# A minibinder against a DUF7674 domain-containing protein

We start with a 66-residue minibinder that lays its first helix across a largely helical site on a DUF7674 domain-containing protein from Bacteroidota, with its opening loop and second helix adding further contacts.

The target: MSAWRKRAIACLPELRKEFEDPSTSIYGVFMELLPATVNAHKNNDATQLRRCYEFAAWCFTQKSKDLWNAAAVSFYEHLGDRAETLQGMHLWVSRDIYLEIRGLLKQRLDDVVMKELDKRYGVRG

The starting design: MFFFFLKVENDDDLLFYIDKRIEIFFSAIKYLKRRNGKVTKEDFKELLSQLLPEIEKLIKEYKESQ

Here is the predicted structure of the unmutated complex.
Amino acid sequence: MSAWRKRAIACLPELRKEFEDPSTSIYGVFMELLPATVNAHKNNDATQLRRCYEFAAWCFTQKSKDLWNAAAVSFYEHLGDRAETLQGMHLWVSRDIYLEIRGLLKQRLDDVVMKELDKRYGVRG
Amino acid sequence: MFFFFLKVENDDDLLFYIDKRIEIFFSAIKYLKRRNGKVTKEDFKELLSQLLPEIEKLIKEYKESQ
């Protein structure tokens, strides 16, 4: 079993069967992870939030283009789509990662929202 | 990797990013089937409406890099 499958199962153990399915790609994992992250924000579940954001950060920092692309386009790019993740992401996404993915968020969010996010990160935008 | 952007500078980049947008589309289909038991015509139309603009954006970036 690959490293990312083992990590995904540790992050969302209730989805073990789904993640062990050989047809489930890393993009399929993020299809489950993003809603789980939204729900963790809704529930103030710090343990689940840590698991979800650490999984995404681990994928993003790997040499594998599939892993970092999946984290970028299937997770980070969409953190502004829901109020829960938009309002809470600054507590969990490091400034270093934010600087790398800021362009993806800018493509989807209006300038007022981007200025507010930049302010939370101490970024002059 | 200081700035993650869809830099589509050559044929291999274009093929990679298009392939992954298609994979995301089918991953969404599989997710909806698992969660809802089926994919409605409206779900399918919604997913296509998300996919096609992303493909067009990738092609535009590729052309602009040439």
């Amino acid at each position: 079993m690959s490293a990312w499958r083992k990590r995904a199962i540790a992050c969302l153990p209730e989805l073990r069967k789904e993640f062990e399915d050989p047809s489930t790609s890393i993009y399929g994992v993020f299809m489950e992870l993003l809603p789980a992250t939204v729900n963790a924000h809704k529930n103030n579940d710090a343990t689940q939030l840590r698991r979800c954001y650490e999984f995404a950060a681990w994928c993003f920092t790997q040499k594998s283009k599939d892993l970092w692309n999946a984290a970028a386009v299937s997770f980070y790019e969409h953190l502004g789509d829901r109020a829960e993740t938009l309002q809470g992401m600054h507590l969990w996404v490091s400034r270093d990662i934010y600087l790398e993915i800021r362009g993806l968020l800018k493509q989807r969010l209006d300038d007022v929202v981007m200025k507010e996010l930049d302010k939370r990160y101490g970024v002059r935008g | 990797m200081f700035f993650f952007f869809l830099k589509v500078e050559n044929d291999d980049d274009l093929l990679f990013y298009i392939d992954k947008r298609i994979e995301i589309f089918f991953s969404a289909i599989k997710y909806l089937k698992r969660r809802n038991g089926k994919v409605t015509k409206e779900d399918f139309k919604e997913l296509l409406s998300q996919l096609l603009p992303e493909i067009e954006k990738l092609i535009k970036e590729y052309k602009e890099s040439q």

Along the first helix, binder F16, I24 and Y31 rest against the target, while binder D13, K20, R21, K30 and R34 form salt bridges with it. In the loop, binder F4 lies against target F60 and W68. Every structure and every change in binding that follows comes from computation, with nothing measured. Each design is built on the best so far, the baseline, and compared with it.

1. We begin with R to L at position 34 and E to Y at position 54, and predicted binding is weaker. Binder R34 forms salt bridges with target E18 and E32, whereas the uncharged leucine finds no lasting partner. Binder E54 sits near the like charge of target E77, but the binder now adopts a different pose, with the tyrosine against target E18. Losing the charge pairing may outweigh any relief from repulsion.

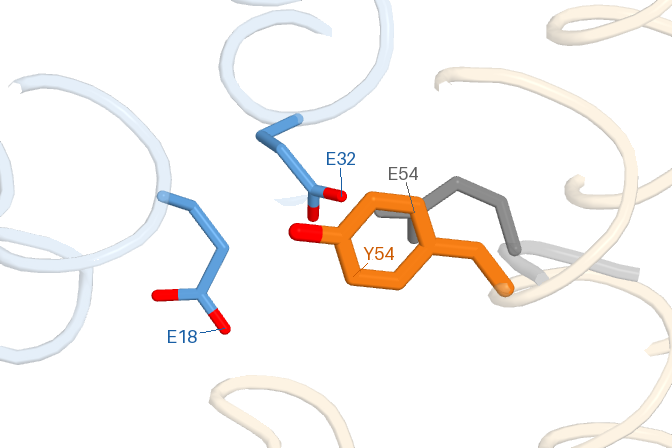
E to Y at position 54 near target E18 and E32, with the old binder laid onto the new pose, the old side chain gray, the new one orange and target residues blue. Here and below, any dashes link polar atoms that lie close in one sampled model; the text counts only contacts that most of the models share.

2. With K to E at position 30, computed binding goes down sharply. Binder K30 pairs with target D21 and hydrogen-bonds to target S23 and T24; with glutamate, the model cannot place the binder reliably. The likely reason is that an attraction to the target's aspartate becomes a repulsion.

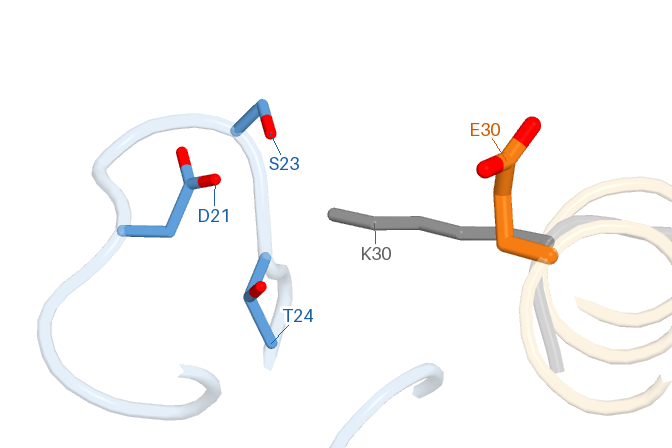
K to E at position 30, with target D21, S23 and T24.

3. This design combines F to I at position 3, R to W at position 21, E to M at position 23 and S to Q at position 27. It is far less likely to bind, by the model. The glutamine gains hydrogen bonds to the backbone of target S23 and S25, but the tryptophan gives up the salt bridge to target E77, and the methionine the hydrogen bond to target S25. Position 3 contributes little either way. The polar losses may dominate, though we cannot separate the replacements.

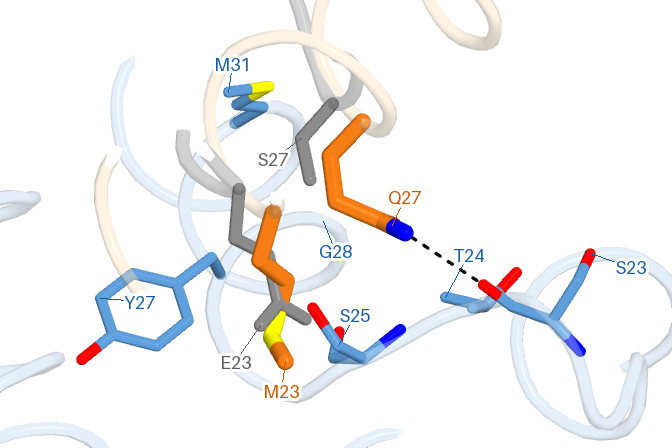
S to Q at position 27 and E to M at position 23, with target S23, S25, Y27 and M31.

4. Next come F to H at position 4, D to E at position 13, I to L at position 24 and Y to F at position 31. Together they are predicted to impair binding severely. Binder F4 lies against target F60 and W68 and shares a backbone hydrogen bond with target E100; histidine merely grazes W68. Binder E13, though still acidic, loses the salt bridge to target K65. Positions 24 and 31 keep or extend their contacts, so suspicion falls on the other two.

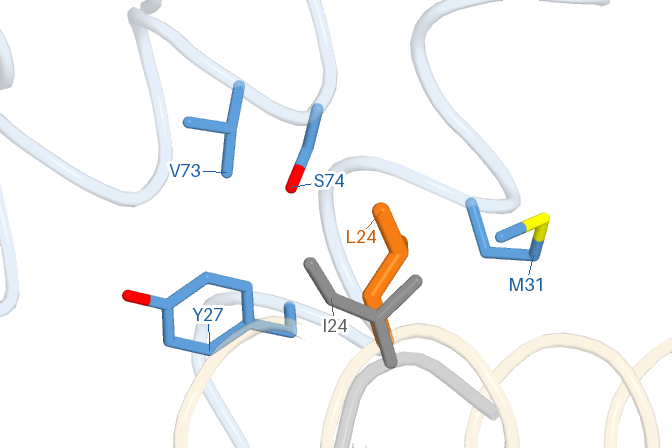
I to L at position 24, with target Y27, M31, V73 and S74.

5. Pairing E to T at position 23 with S to F at position 27 makes predicted binding much weaker. In the baseline, binder E23 hydrogen-bonds to target S25 and leans on target Y27, while the small binder S27 skims the surface around target G28. No dependable pose emerges afterward. Threonine may be too short, or phenylalanine too bulky.

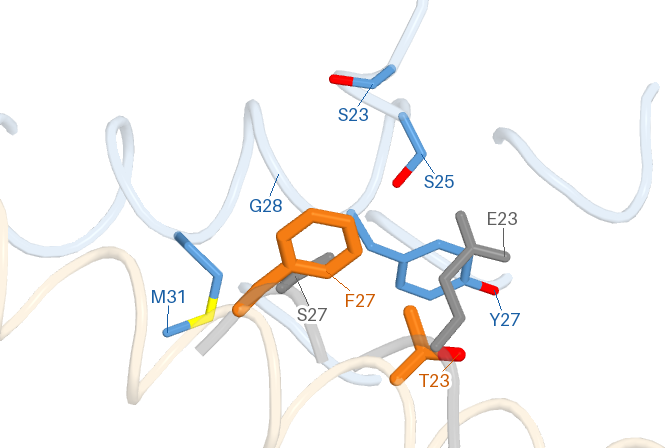
S to F at position 27 and E to T at position 23, with target S25, Y27, G28 and M31.

6. Now take F to T at position 16: computed binding falls steeply. The ring of binder F16 lies against target K65, D66 and N69, and without it the binder's placement becomes uncertain. Even polar residues offer carbon surface to a ring, and threonine is probably too small to cover it.

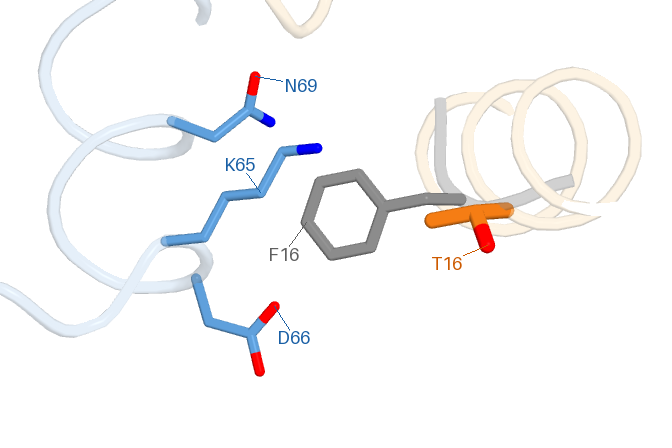
F to T at position 16, with target K65, D66 and N69.

7. F to W at position 16 is predicted to boost binding. Tryptophan meets the same target residues, K65, D66 and N69, and its larger ring plausibly covers them more fully. The gain comes even though binder D13 loses its salt bridge to target K65 and binder Y17 eases away from target N69. This design becomes the baseline.

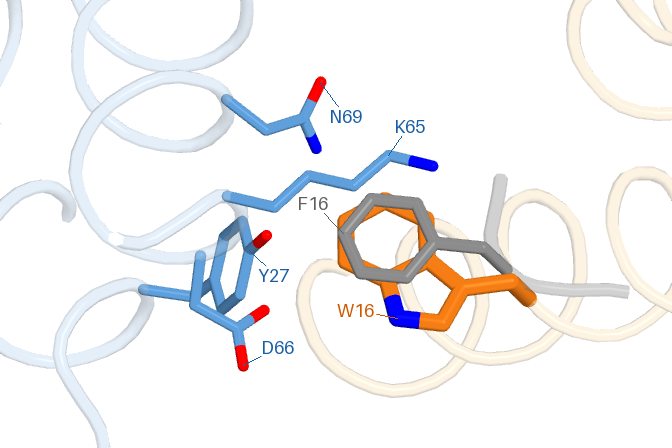
F to W at position 16, with target Y27, K65, D66 and N69.

8. After K to G at position 20, predicted binding is far weaker. Binder K20 lies along target Y27 and pairs its charge with target D66. Glycine can do neither and also tends to destabilize helices, which may be why the model finds no convincing pose.

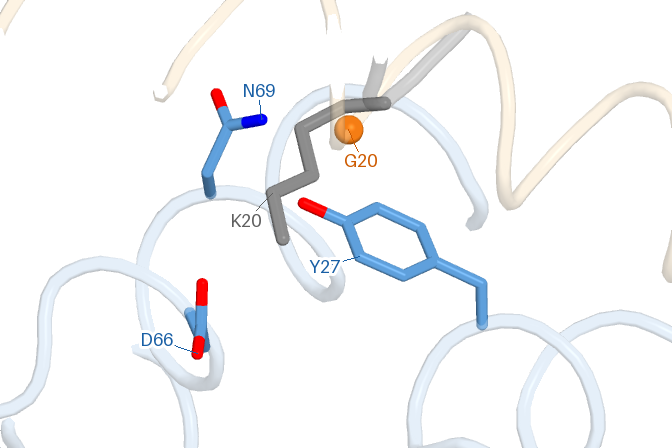
K to G at position 20, with target Y27, D66 and N69.

9. Here we have F to H at position 3, K to E at position 20, Y to L at position 31 and E to F at position 54. Computed binding goes down a long way. With no trustworthy pose, we reason from the baseline: glutamate at position 20 would face the acidic target D66, and leucine removes a ring that covers target M31, E32 and P35. The charge reversal is a natural suspect, but it is not tested alone.

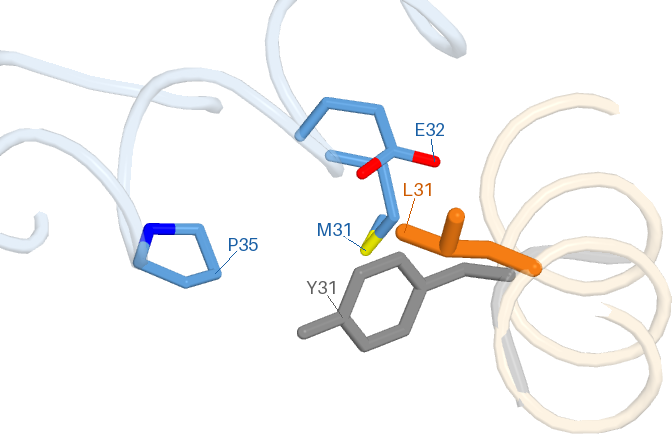
Y to L at position 31, laid onto the earlier design's pose, with target M31, E32 and P35.

10. W to R at position 16 is predicted to diminish binding greatly. The ring over target K65, D66 and N69 is gone, and the binder has no clear placement. Arginine might in principle pair with target D66, but it would also approach the positive K65. Taken with threonine, this suggests that the position needs an aromatic face.

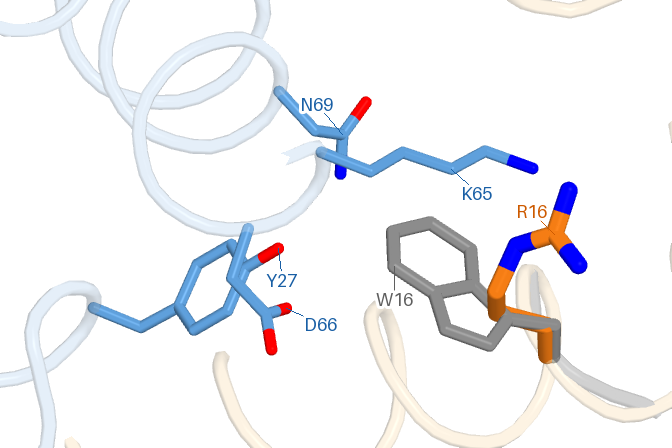
W to R at position 16, laid onto the earlier design's pose, with target Y27, K65, D66 and N69.

11. With L to F at position 6, predicted binding is essentially unchanged. Neither side chain keeps in contact with the target from this loop position, so the ring apparently has nothing to add here. The baseline keeps its leucine.

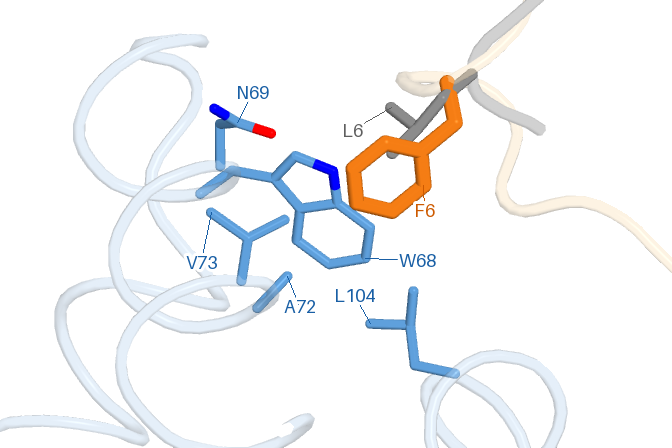
L to F at position 6, with target W68, A72, V73 and L104.

12. This design brings F to R at position 5 and Y to F at position 17, and computed binding goes up. In the baseline, binder F5 has no stable partner. Arginine lies against target F60 and W68, hydrogen-bonds to the F60 backbone and forms a salt bridge with target E100. Nearby, binder F3 and L6 settle against target E100 and L104, respectively. Position 17 stays marginal, so the arginine seems the likelier cause, though it is not isolated. Both replacements enter the baseline.

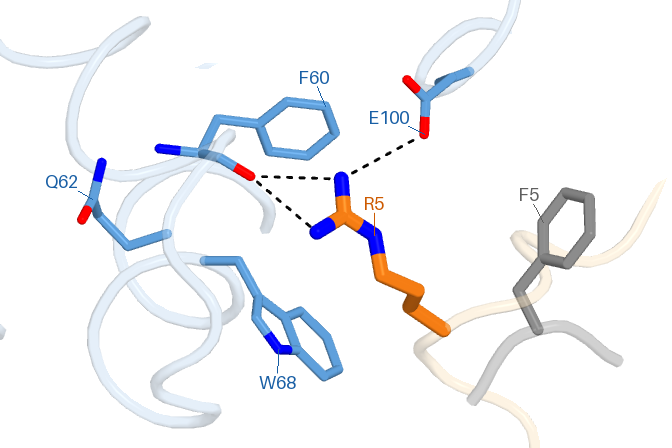
F to R at position 5, with target F60, Q62, W68 and E100.

13. R to F at position 5, together with I to Y at position 24, leaves the binder less likely to bind, by the model. Where isoleucine touches target Y27, tyrosine reaches target M31, S74 and H78, hydrogen-bonding to the histidine. Meanwhile, the arginine's contacts vanish and binder L6 leaves target L104. The gains along the helix apparently do not make up for the loosened loop.

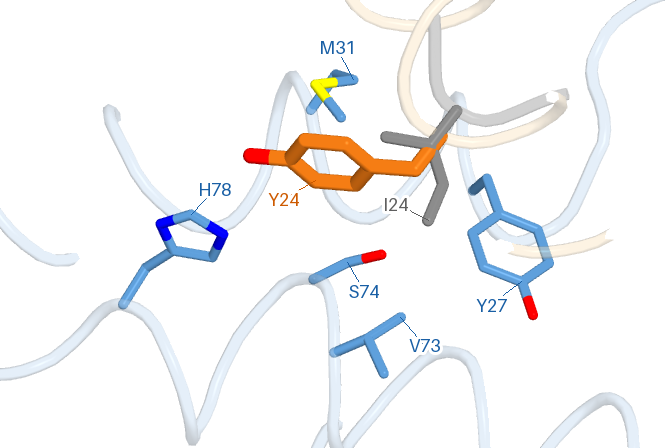
I to Y at position 24, with target Y27, M31, S74 and H78.

14. For K to I at position 30 with R to N at position 34, predicted binding is much weaker. The lysine's hydrogen bonds to target S23 and T24 disappear, as do the arginine's salt bridges to target E18 and E32, and neither newcomer holds on. The pose shifts, and even the distant binder R5 loses target E100. This end of the helix seems to help position the whole binder.

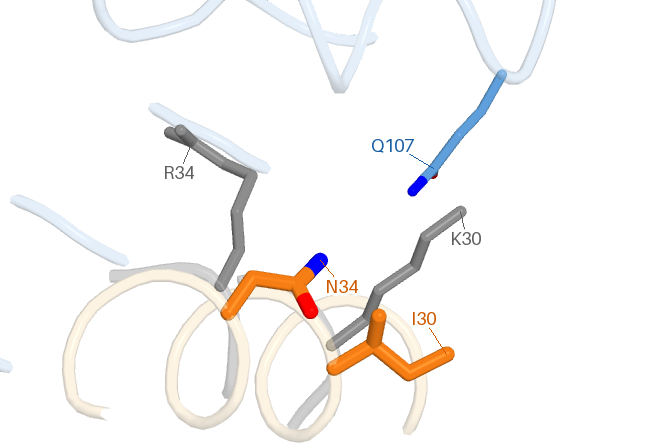
R to N at position 34 and K to I at position 30, with target Q107 and the old binder laid onto the new pose.

15. F to S at position 3 and N to T at position 10 leave computed binding about level. Serine gives up the ring's contacts with target F60 and E100, and position 10 has no regular partner before or after. The ring at position 3 thus looks dispensable, but neither replacement is kept.

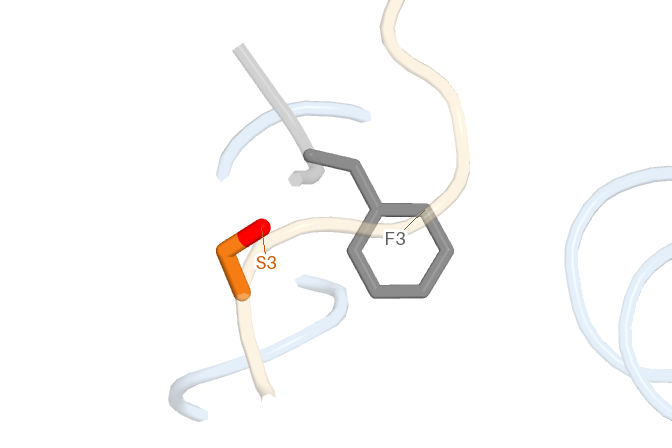
F to S at position 3, with the old binder laid onto the new pose and no target residue close enough to draw.

16. Q to E at position 50 makes no real difference to predicted binding. From this spot on the second helix, neither glutamine nor glutamate engages the target consistently, and the baseline stands.

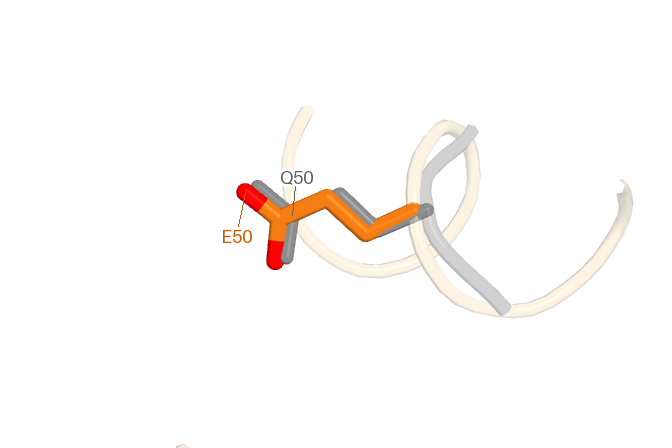
Q to E at position 50, with no target residue close enough to draw.

17. Now we combine F to S at position 3, L to F at position 6, I to V at position 24 and Q to E at position 50. This is predicted to improve binding. Binder S3 hydrogen-bonds to target E100. Binder F6 keeps the leucine's contacts with target W68 and L104, trading target V73 for F60 and A72, and binder V24 stays against target Y27. Binder E50 and E54 now form salt bridges with target R108. Three of these replacements appear in earlier designs with no clear effect, and valine is never tested alone, so context may matter and none can take sole credit. All four are kept.

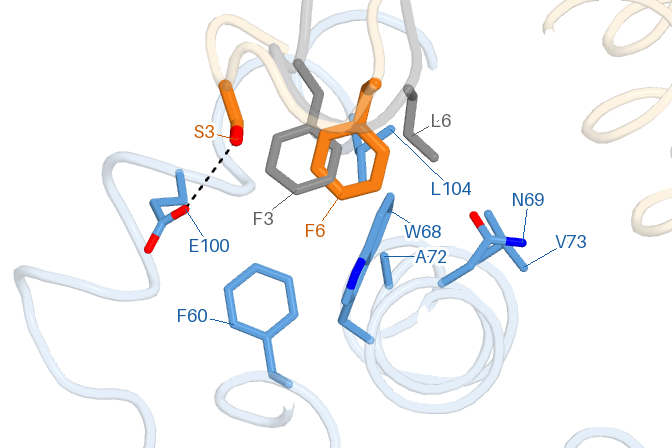
L to F at position 6 and F to S at position 3, with target F60, W68, A72, E100 and L104.

Design 17 is the best overall, with predicted binding far stronger than at the start. It carries the new binder residues S3, R5, F6, W16, F17, V24 and E50.

The final design: MFSFRFKVENDDDLLWFIDKRIEVFFSAIKYLKRRNGKVTKEDFKELLSELLPEIEKLIKEYKESQ

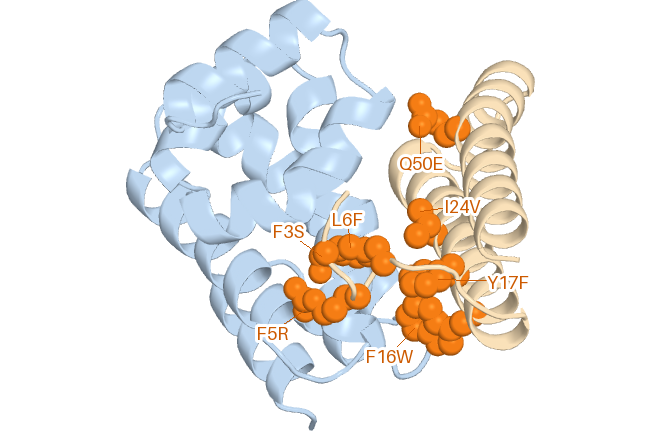
The whole final complex, with the target pale blue, the binder pale orange and side chains that differ from the start as orange spheres.

So what does this target want from a binder? The clearest evidence comes from single replacements on the first helix. The predictions favor a large aromatic at position 16, tryptophan over phenylalanine, against target K65, D66 and N69. They also favor lysine at position 20, beside target Y27 and D66, and at position 30, near target S23.

Combined replacements support the rest less directly. The predictions favor arginines at binder positions 21 and 34, facing target E77 and the E18 and E32 patch, and a hydrogen-bonding glutamate at position 23. The best design also has a compact hydrophobic residue at position 24, a small one at 27 and an aromatic at 31. In its loop, arginine at position 5 and phenylalanine at 6 share target F60 and W68, while acids at binder positions 50 and 54 meet target R108.

What the predictions disfavor is removing the ring at position 16, stripping or reversing the positive charges that face the target's acids, and, more tentatively, crowding position 27 or gaining new contacts at the cost of established salt bridges and hydrogen bonds.